Mutating an antibody against a ladybird protein

The starting design is an antibody Fv that sits across a largely helical surface of ejaculatory bulb-specific protein 3-like, from Coccinellini.

Target sequence: MKLLLLFVFAAAATTVYCDLKDVDKTLAKIDFEAVRASGRLLENMFNCLIDGVRCTPDAKELRKFLPEILETCCAECTEKLYGETKRMVDFLHKYKPEYGKRALDKFDPDGTLVGKCDAAFQAKGINLSGFRM

Starting heavy and light chains: VH: EVQLLESGGGLVQPGGSLRLSCAASGFIFSVYAMSWVRQAPGKGLEWVSAIDDSGDITYYADSVKGRFTISRDNSKNTLYLQMNSLRAEDTAVYYCAKLNMISMSITFWGQGTLVTVSS VL: DIVMTQSPDSLAVSLGERATINCKSSQSVFSSNTSADSLAWYQQKPGQPPKLLIYWGDIRASGVPDRFSGSGSGTDFTLTISSLQAEDVAVYYCQQGGNGTITFGQGTKVEIK

In silico complex, binder last:
Amino acid sequence: MKLLLLFVFAAAATTVYCDLKDVDKTLAKIDFEAVRASGRLLENMFNCLIDGVRCTPDAKELRKFLPEILETCCAECTEKLYGETKRMVDFLHKYKPEYGKRALDKFDPDGTLVGKCDAAFQAKGINLSGFRM
Amino acid sequence: EVQLLESGGGLVQPGGSLRLSCAASGFIFSVYAMSWVRQAPGKGLEWVSAIDDSGDITYYADSVKGRFTISRDNSKNTLYLQMNSLRAEDTAVYYCAKLNMISMSITFWGQGTLVTVSS
Amino acid sequence: DIVMTQSPDSLAVSLGERATINCKSSQSVFSSNTSADSLAWYQQKPGQPPKLLIYWGDIRASGVPDRFSGSGSGTDFTLTISSLQAEDVAVYYCQQGGNGTITFGQGTKVEIK
Repeated sequence: MKLLLLFVFAAAATTVYCDLKDVDKTLAKIDFEAVRASGRLLENMFNCLIDGVRCTPDAKELRKFLPEILETCCAECTEKLYGETKRMVDFLHKYKPEYGKRALDKFDPDGTLVGKCDAAFQAKGINLSGFRM
Repeated sequence: EVQLLESGGGLVQPGGSLRLSCAASGFIFSVYAMSWVRQAPGKGLEWVSAIDDSGDITYYADSVKGRFTISRDNSKNTLYLQMNSLRAEDTAVYYCAKLNMISMSITFWGQGTLVTVSS
Repeated sequence: DIVMTQSPDSLAVSLGERATINCKSSQSVFSSNTSADSLAWYQQKPGQPPKLLIYWGDIRASGVPDRFSGSGSGTDFTLTISSLQAEDVAVYYCQQGGNGTITFGQGTKVEIK
């Protein structure tokens, strides 16, 4: 009874939908410490994520998740994605705040996204609004 | 698992009213925009309406503007479509749709509920 | 409004062969805010709701088989099924969202020949 029902549920559970469950596999392919340590690698990553240009295959794969992340204020992000986001935002505040501002100017030109998302990110220790001060 | 379950469809006379409901589960409903899309029998897809995550901003196709009202109750994980002044051309299967406002794509579709407007 | 025109209206393709569907918009569907084309493809099998295959012109949605690919930019887009399978019999729709509105193409029926 149980094995056959599990196979039926598993087959039904393979219905296609957009979610973030696969993002951790993509994150594992990227050495974010190396990216933060290199001005060229950092610029290329942000060119890809923001403008969709000069993408490595791994960065292009990461870009696939932006619509879900941005729409939901990362509400359905994995623990690993939250952690990497916090590490990157902390780095940008300290060393490269112009990248944080550039990202917000592109995705949130009228401030609506930060207005909607800032409380959720602050609860996780992620400061987005500080890039526009 | 994401689920969108529409209800409230049926037979209604021209000029009548009907309210559709869509029960959502398997995702955080309150952080997603939602939409209604319809499909007349044997025809293609037609976008009807959308609503942002908080319910503050609504959008309508010209063909339904002034007659239909989209709303949501985030405490009940439910999307609604109030349809007034119904016409024969409103006859369709109505799909509840999870909309991503960044990609402007519909990431998940419900099973649909049939609305028939006929004398 | 942006008019979405698909071609052909229908096609029959042998199992394992390539199916190609074209979609043309009356104006660009590129969104400067995302630097991406707001163009999606949906599959609707008989008696089922549509399912998202591709978004942003060429990005495959989660769980969609690798045989589905999107290409094109601006106003001219293509959905390719590299090796048609029996379960791919469906109507395929393109959809734009690049001008604050959502409109669909008329659909393309794909059958096994």

Numbering runs sequentially along each chain. Heavy CDR-H1 and CDR-H3 lie against the target from P67 to E76, while light CDR-L1 and CDR-L2 meet target D51, K60, R63, K64 and K106. All structures and binding effects here are computed rather than measured. Each candidate is made from the current lead and compared with it.

What does heavy L99K/N100G/I102L do in CDR-H3? It is predicted to be very harmful. Heavy L99 only grazes target E71, but N100 hydrogen-bonds to the target P67 backbone, and I102 rests against target P67, L70 and E71. The candidate cannot be placed reliably, and the mutations' separate effects are unknown.

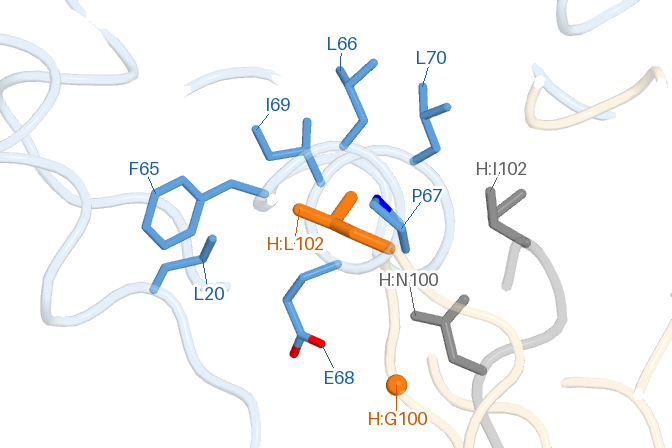
Heavy I102L and N100G laid onto the earlier pose near target P67, E68 and L70, with old side chains gray, new ones orange and target residues blue. These views use one predicted model apiece and draw its polar contacts as dashes; the discussion ignores those that don't recur across predictions.

How does heavy I102K fare alone? It is predicted to bind far worse, and no dependable pose emerges. Lysine probably brings an unwelcome charge to the nonpolar patch at target P67 and L70, despite nearby E71.

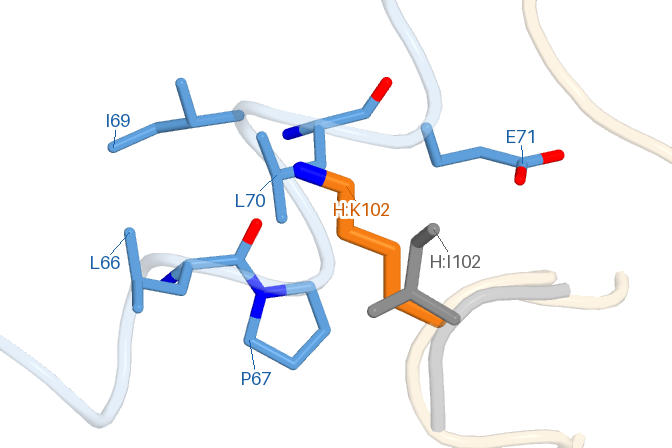
Heavy I102K laid onto the earlier pose near target P67, L70 and E71.

What about light N33R in CDR-L1? This mutation is predicted to improve binding and enters the current lead. Asparagine only brushes target K106 and F107, whereas arginine lies against F107 and hydrogen-bonds to its backbone. Its length and polar tip likely allow both.

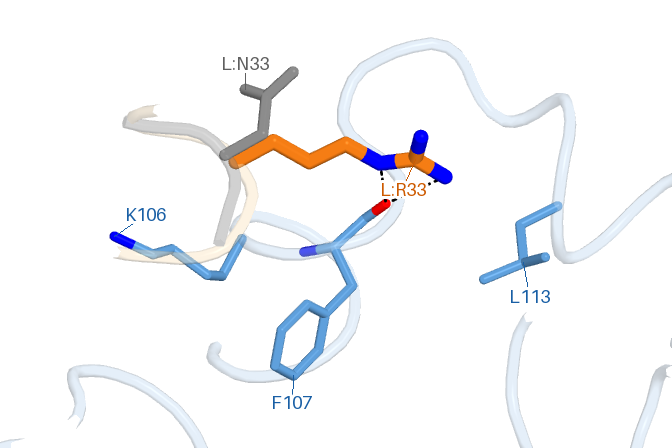
Light N33R with target K106, F107 and L113.

How does heavy I102M compare? Binding is predicted to be worse. Methionine keeps isoleucine's contacts with target P67 and L70 but loses E71, suggesting that shape matters here as well as hydrophobicity.

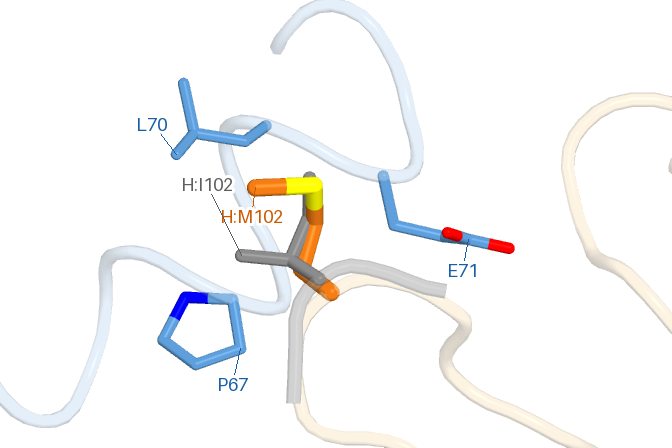
Heavy I102M with target P67, L70 and E71.

What happens with heavy V31Q in CDR-H1? It is predicted to impair binding severely. Valine nestles against target T72 and A75, while glutamine makes only glancing contacts. Heavy I28 also loses its backbone hydrogen bond to target E76, and both it and heavy Y32 stop packing there. The longer, polar side chain may unsettle the loop.

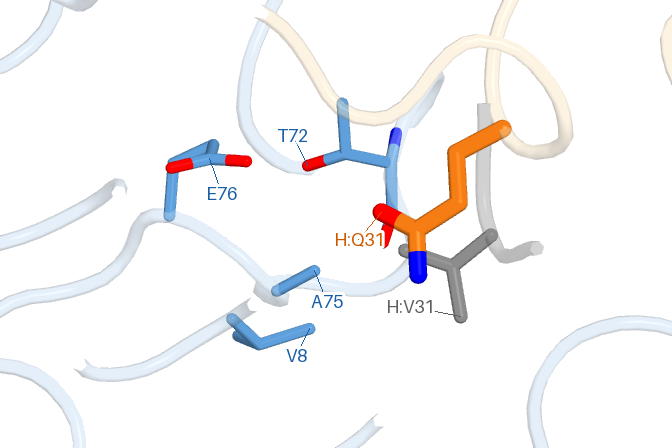
Heavy V31Q with target T72, A75 and E76.

And light S35D in CDR-L1? A large loss of binding is predicted. Serine sits against target D51, hydrogen-bonds to K106 and makes a backbone hydrogen bond with R63. The aspartate candidate has no trustworthy pose, though extra bulk and repulsion from D51 are plausible causes.

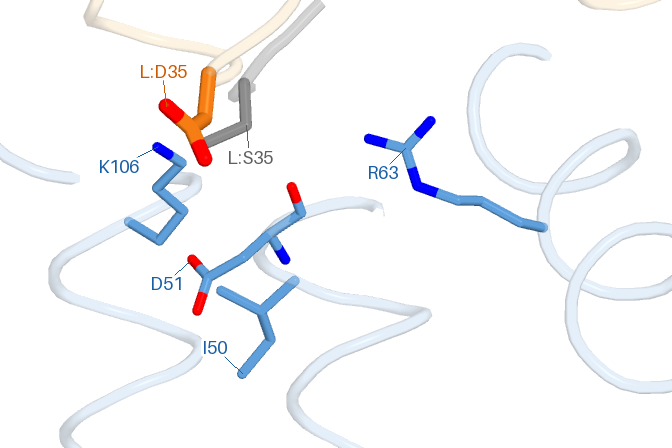
Light S35D with target D51, R63 and K106.

What does light S35N do at the same spot? It is predicted to be harmful, though less so than aspartate. Asparagine keeps serine's partners and adds a hydrogen bond to target D51, so the contacts do not explain the loss. The site may simply be tight.

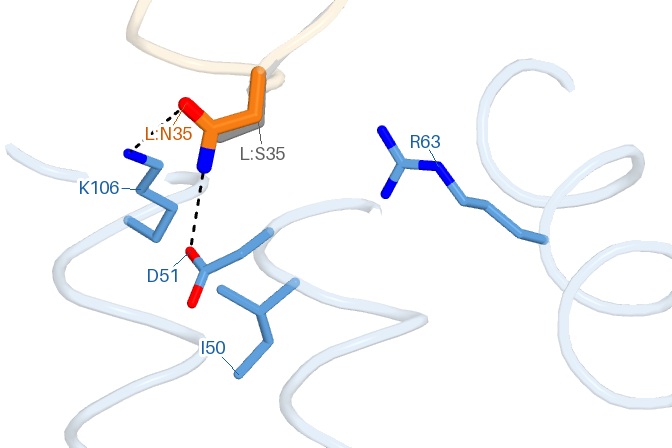
Light S35N with target D51, R63 and K106.

How does light R33L turn out? The candidate is predicted to bind worse. Leucine touches target F107 and P109 but cannot make arginine's hydrogen bond to the F107 backbone. Nonpolar contact apparently does not make up for it.

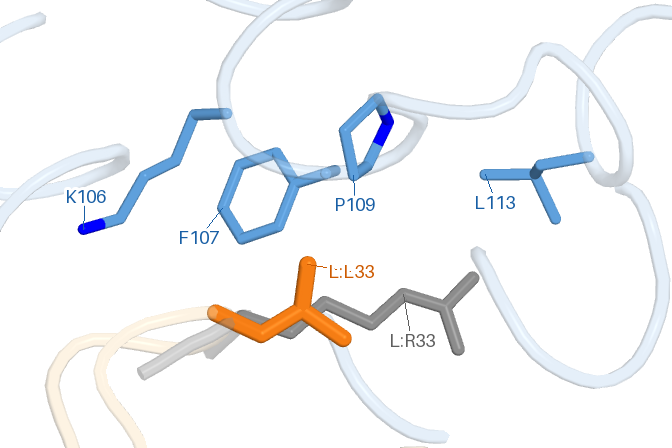
Light R33L with target F107 and P109.

What is the effect of heavy D52N in CDR-H2? It is predicted to be harmless but no help, and is not kept. Neither residue holds a lasting contact with the target, which may be why the charge matters little.

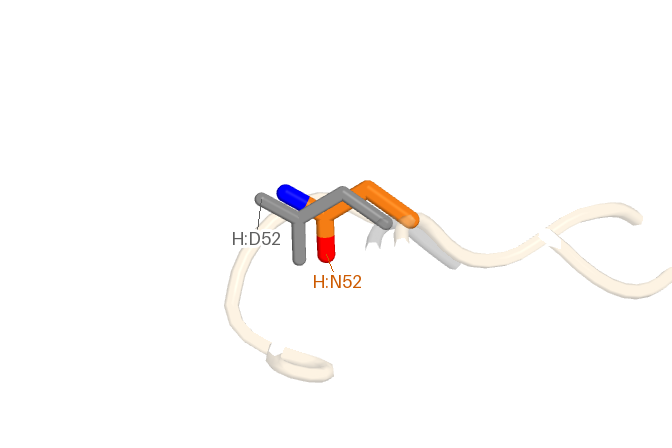
Heavy D52N, with no target residue close enough to draw.

What comes of heavy D53S/light S35G/G100F? Together they are predicted to impair binding. Heavy S53 gives up the salt bridge to target K116, and light G35 loses serine's hydrogen bonds to target R63 and K106. Light position 100, in CDR-L3, has no regular target contact before or after. Light R33 also loses its bond to the target F107 backbone. No single mutation can be blamed.

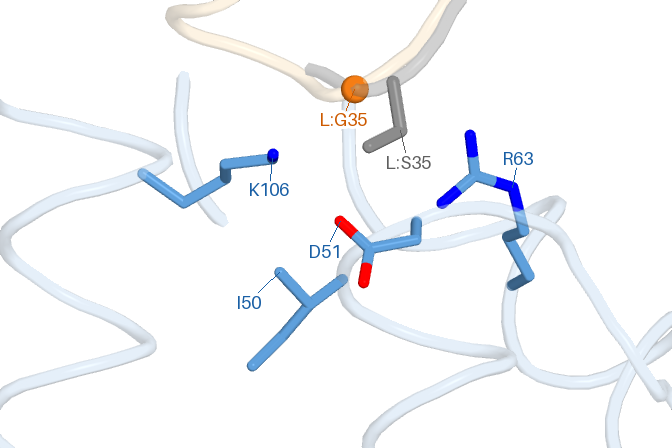
Light S35G with target D51, R63 and K106.

How about light Y55M, in the framework? It is predicted to bind much worse, with its placement left uncertain. Tyrosine hydrogen-bonds to the target K64 backbone. Methionine has neither the hydroxyl nor the rigid ring that positions it, which probably accounts for the loss.

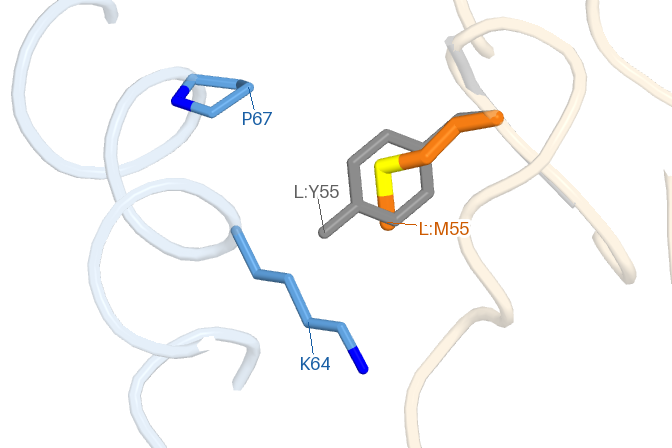
Light Y55M laid onto the earlier pose near target K64 and P67.

What does heavy Y32R do in CDR-H1? It is predicted to be helpful and joins the current lead. Tyrosine hydrogen-bonds to target E68 and E76 and touches T72. Arginine forms salt bridges with target D19, E68 and E76 and lies against E71, so positive charge seems to suit this acidic cluster. Nearby, heavy K98 gains a salt bridge to target D19, heavy N100 a hydrogen bond to target E68, and heavy I28 a contact with target Y17.

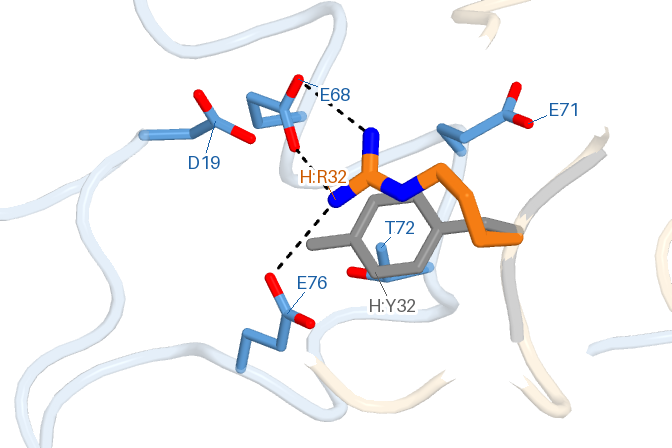
Heavy Y32R with target D19, E68, E71 and E76.

Where does heavy I28T/L99I/T107F lead? The combination is predicted to be very harmful. Heavy T28 keeps the backbone hydrogen bond to target E76 but loses isoleucine's packing against target Y17, A75 and E76. Heavy position 99 still only grazes target E71, while heavy F107 trades faint contacts with target D19 and E68 for packing against Y17. Heavy R32 loses target D19 and E71, and heavy N100 its bond to target E68. These losses may explain the result, but cannot be assigned to one mutation.

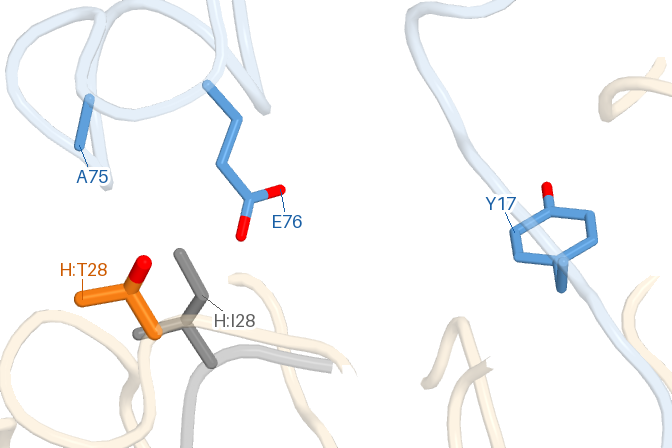
Heavy I28T with target Y17, A75 and E76.

What about heavy D56S/light S32N/I59A? This candidate is predicted to bind better and becomes the current lead. Heavy position 56, in CDR-H2, remains without a regular target contact. Light N32 keeps the backbone hydrogen bond to target K106, and light A59, in CDR-L2, still touches target K64. Light R60 gains a backbone hydrogen bond with K64. Alanine might let the loop settle closer, but the credit belongs to the set.

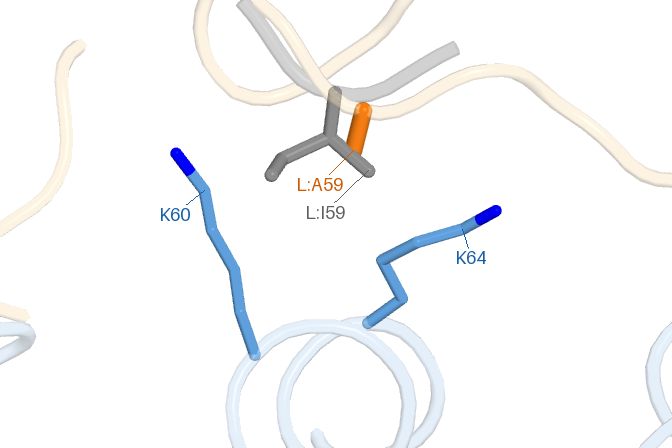
Light I59A with target K60 and K64.

How does heavy D53A/M101F/light T34P fare? The set is predicted to impair binding. Heavy A53 loses the salt bridge to target K116, while heavy F101 keeps the backbone hydrogen bond to target E71. Light P34 exchanges a backbone hydrogen bond with target R63 for contact with target F107, and light N32 loses its bond to target K106. Proline may reshape CDR-L1, though its effect is not isolated.

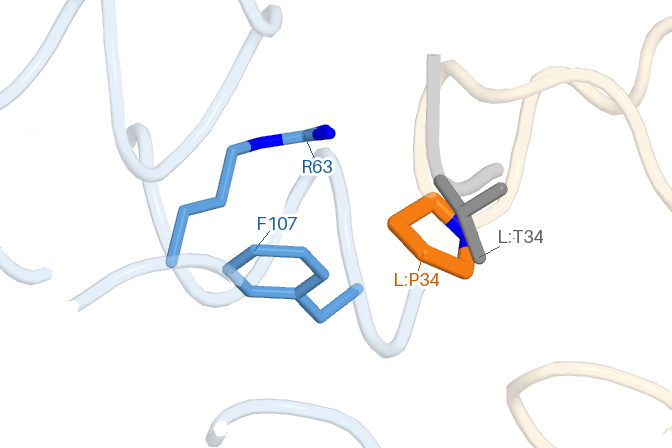
Light T34P with target R63 and F107.

And heavy G26A in CDR-H1? It is predicted to leave binding about the same and is not kept. Both residues merely skim target Y17, so the added methyl group seems to have little to do.

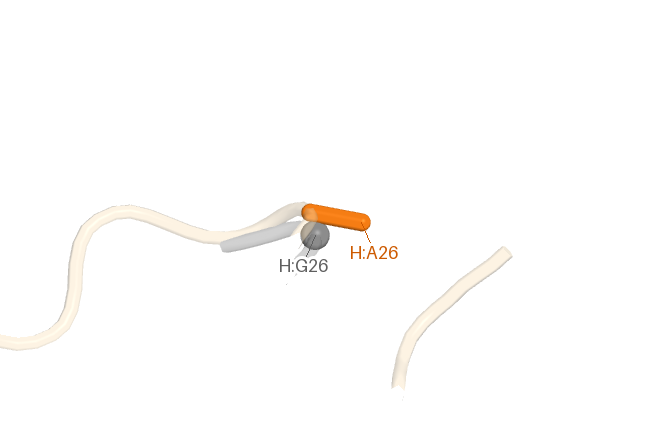
Heavy G26A, with no target residue close enough to draw.

The best design carries heavy Y32R/D56S and light S32N/N33R/I59A. It is predicted to bind far better than the starting design, with a confidently modelled interface.

Final heavy and light chains: VH: EVQLLESGGGLVQPGGSLRLSCAASGFIFSVRAMSWVRQAPGKGLEWVSAIDDSGSITYYADSVKGRFTISRDNSKNTLYLQMNSLRAEDTAVYYCAKLNMISMSITFWGQGTLVTVSS VL: DIVMTQSPDSLAVSLGERATINCKSSQSVFSNRTSADSLAWYQQKPGQPPKLLIYWGDARASGVPDRFSGSGSGTDFTLTISSLQAEDVAVYYCQQGGNGTITFGQGTKVEIK

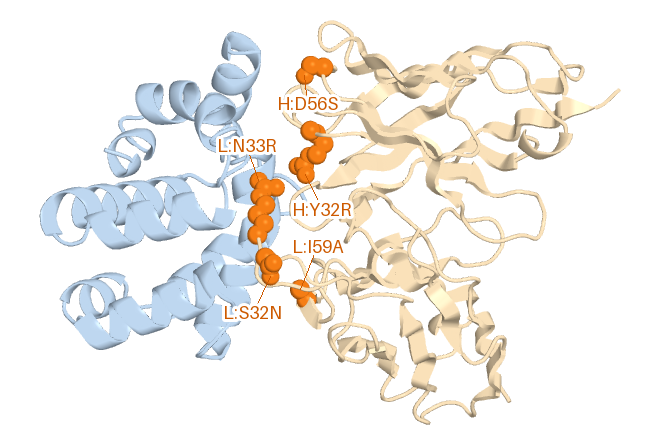
The final complex, with the target pale blue, the binder pale orange and side chains that differ from the start as orange spheres.

So what does this target want from a binder? On the heavy chain, the predictions favor arginine at 32 facing target E68 and E76, with K98 pairing with target D19. They favor branched, nonpolar side chains at heavy 31, against target T72 and A75, and heavy 102, against target P67 and L70. Heavy I28, D53 and N100 also carry the modelled interface, though they were changed only in combinations.

On the light chain, the predictions favor arginine at 33 reaching the target F107 backbone, a small serine at 35 between target D51 and K106, and tyrosine at 55 bonding to the target K64 backbone. Light N32 and A59 are supported only together with heavy S56. The predictions argue against lysine or methionine at heavy 102, glutamine at heavy 31, leucine at light 33, methionine at light 55, and larger or acidic side chains at light 35.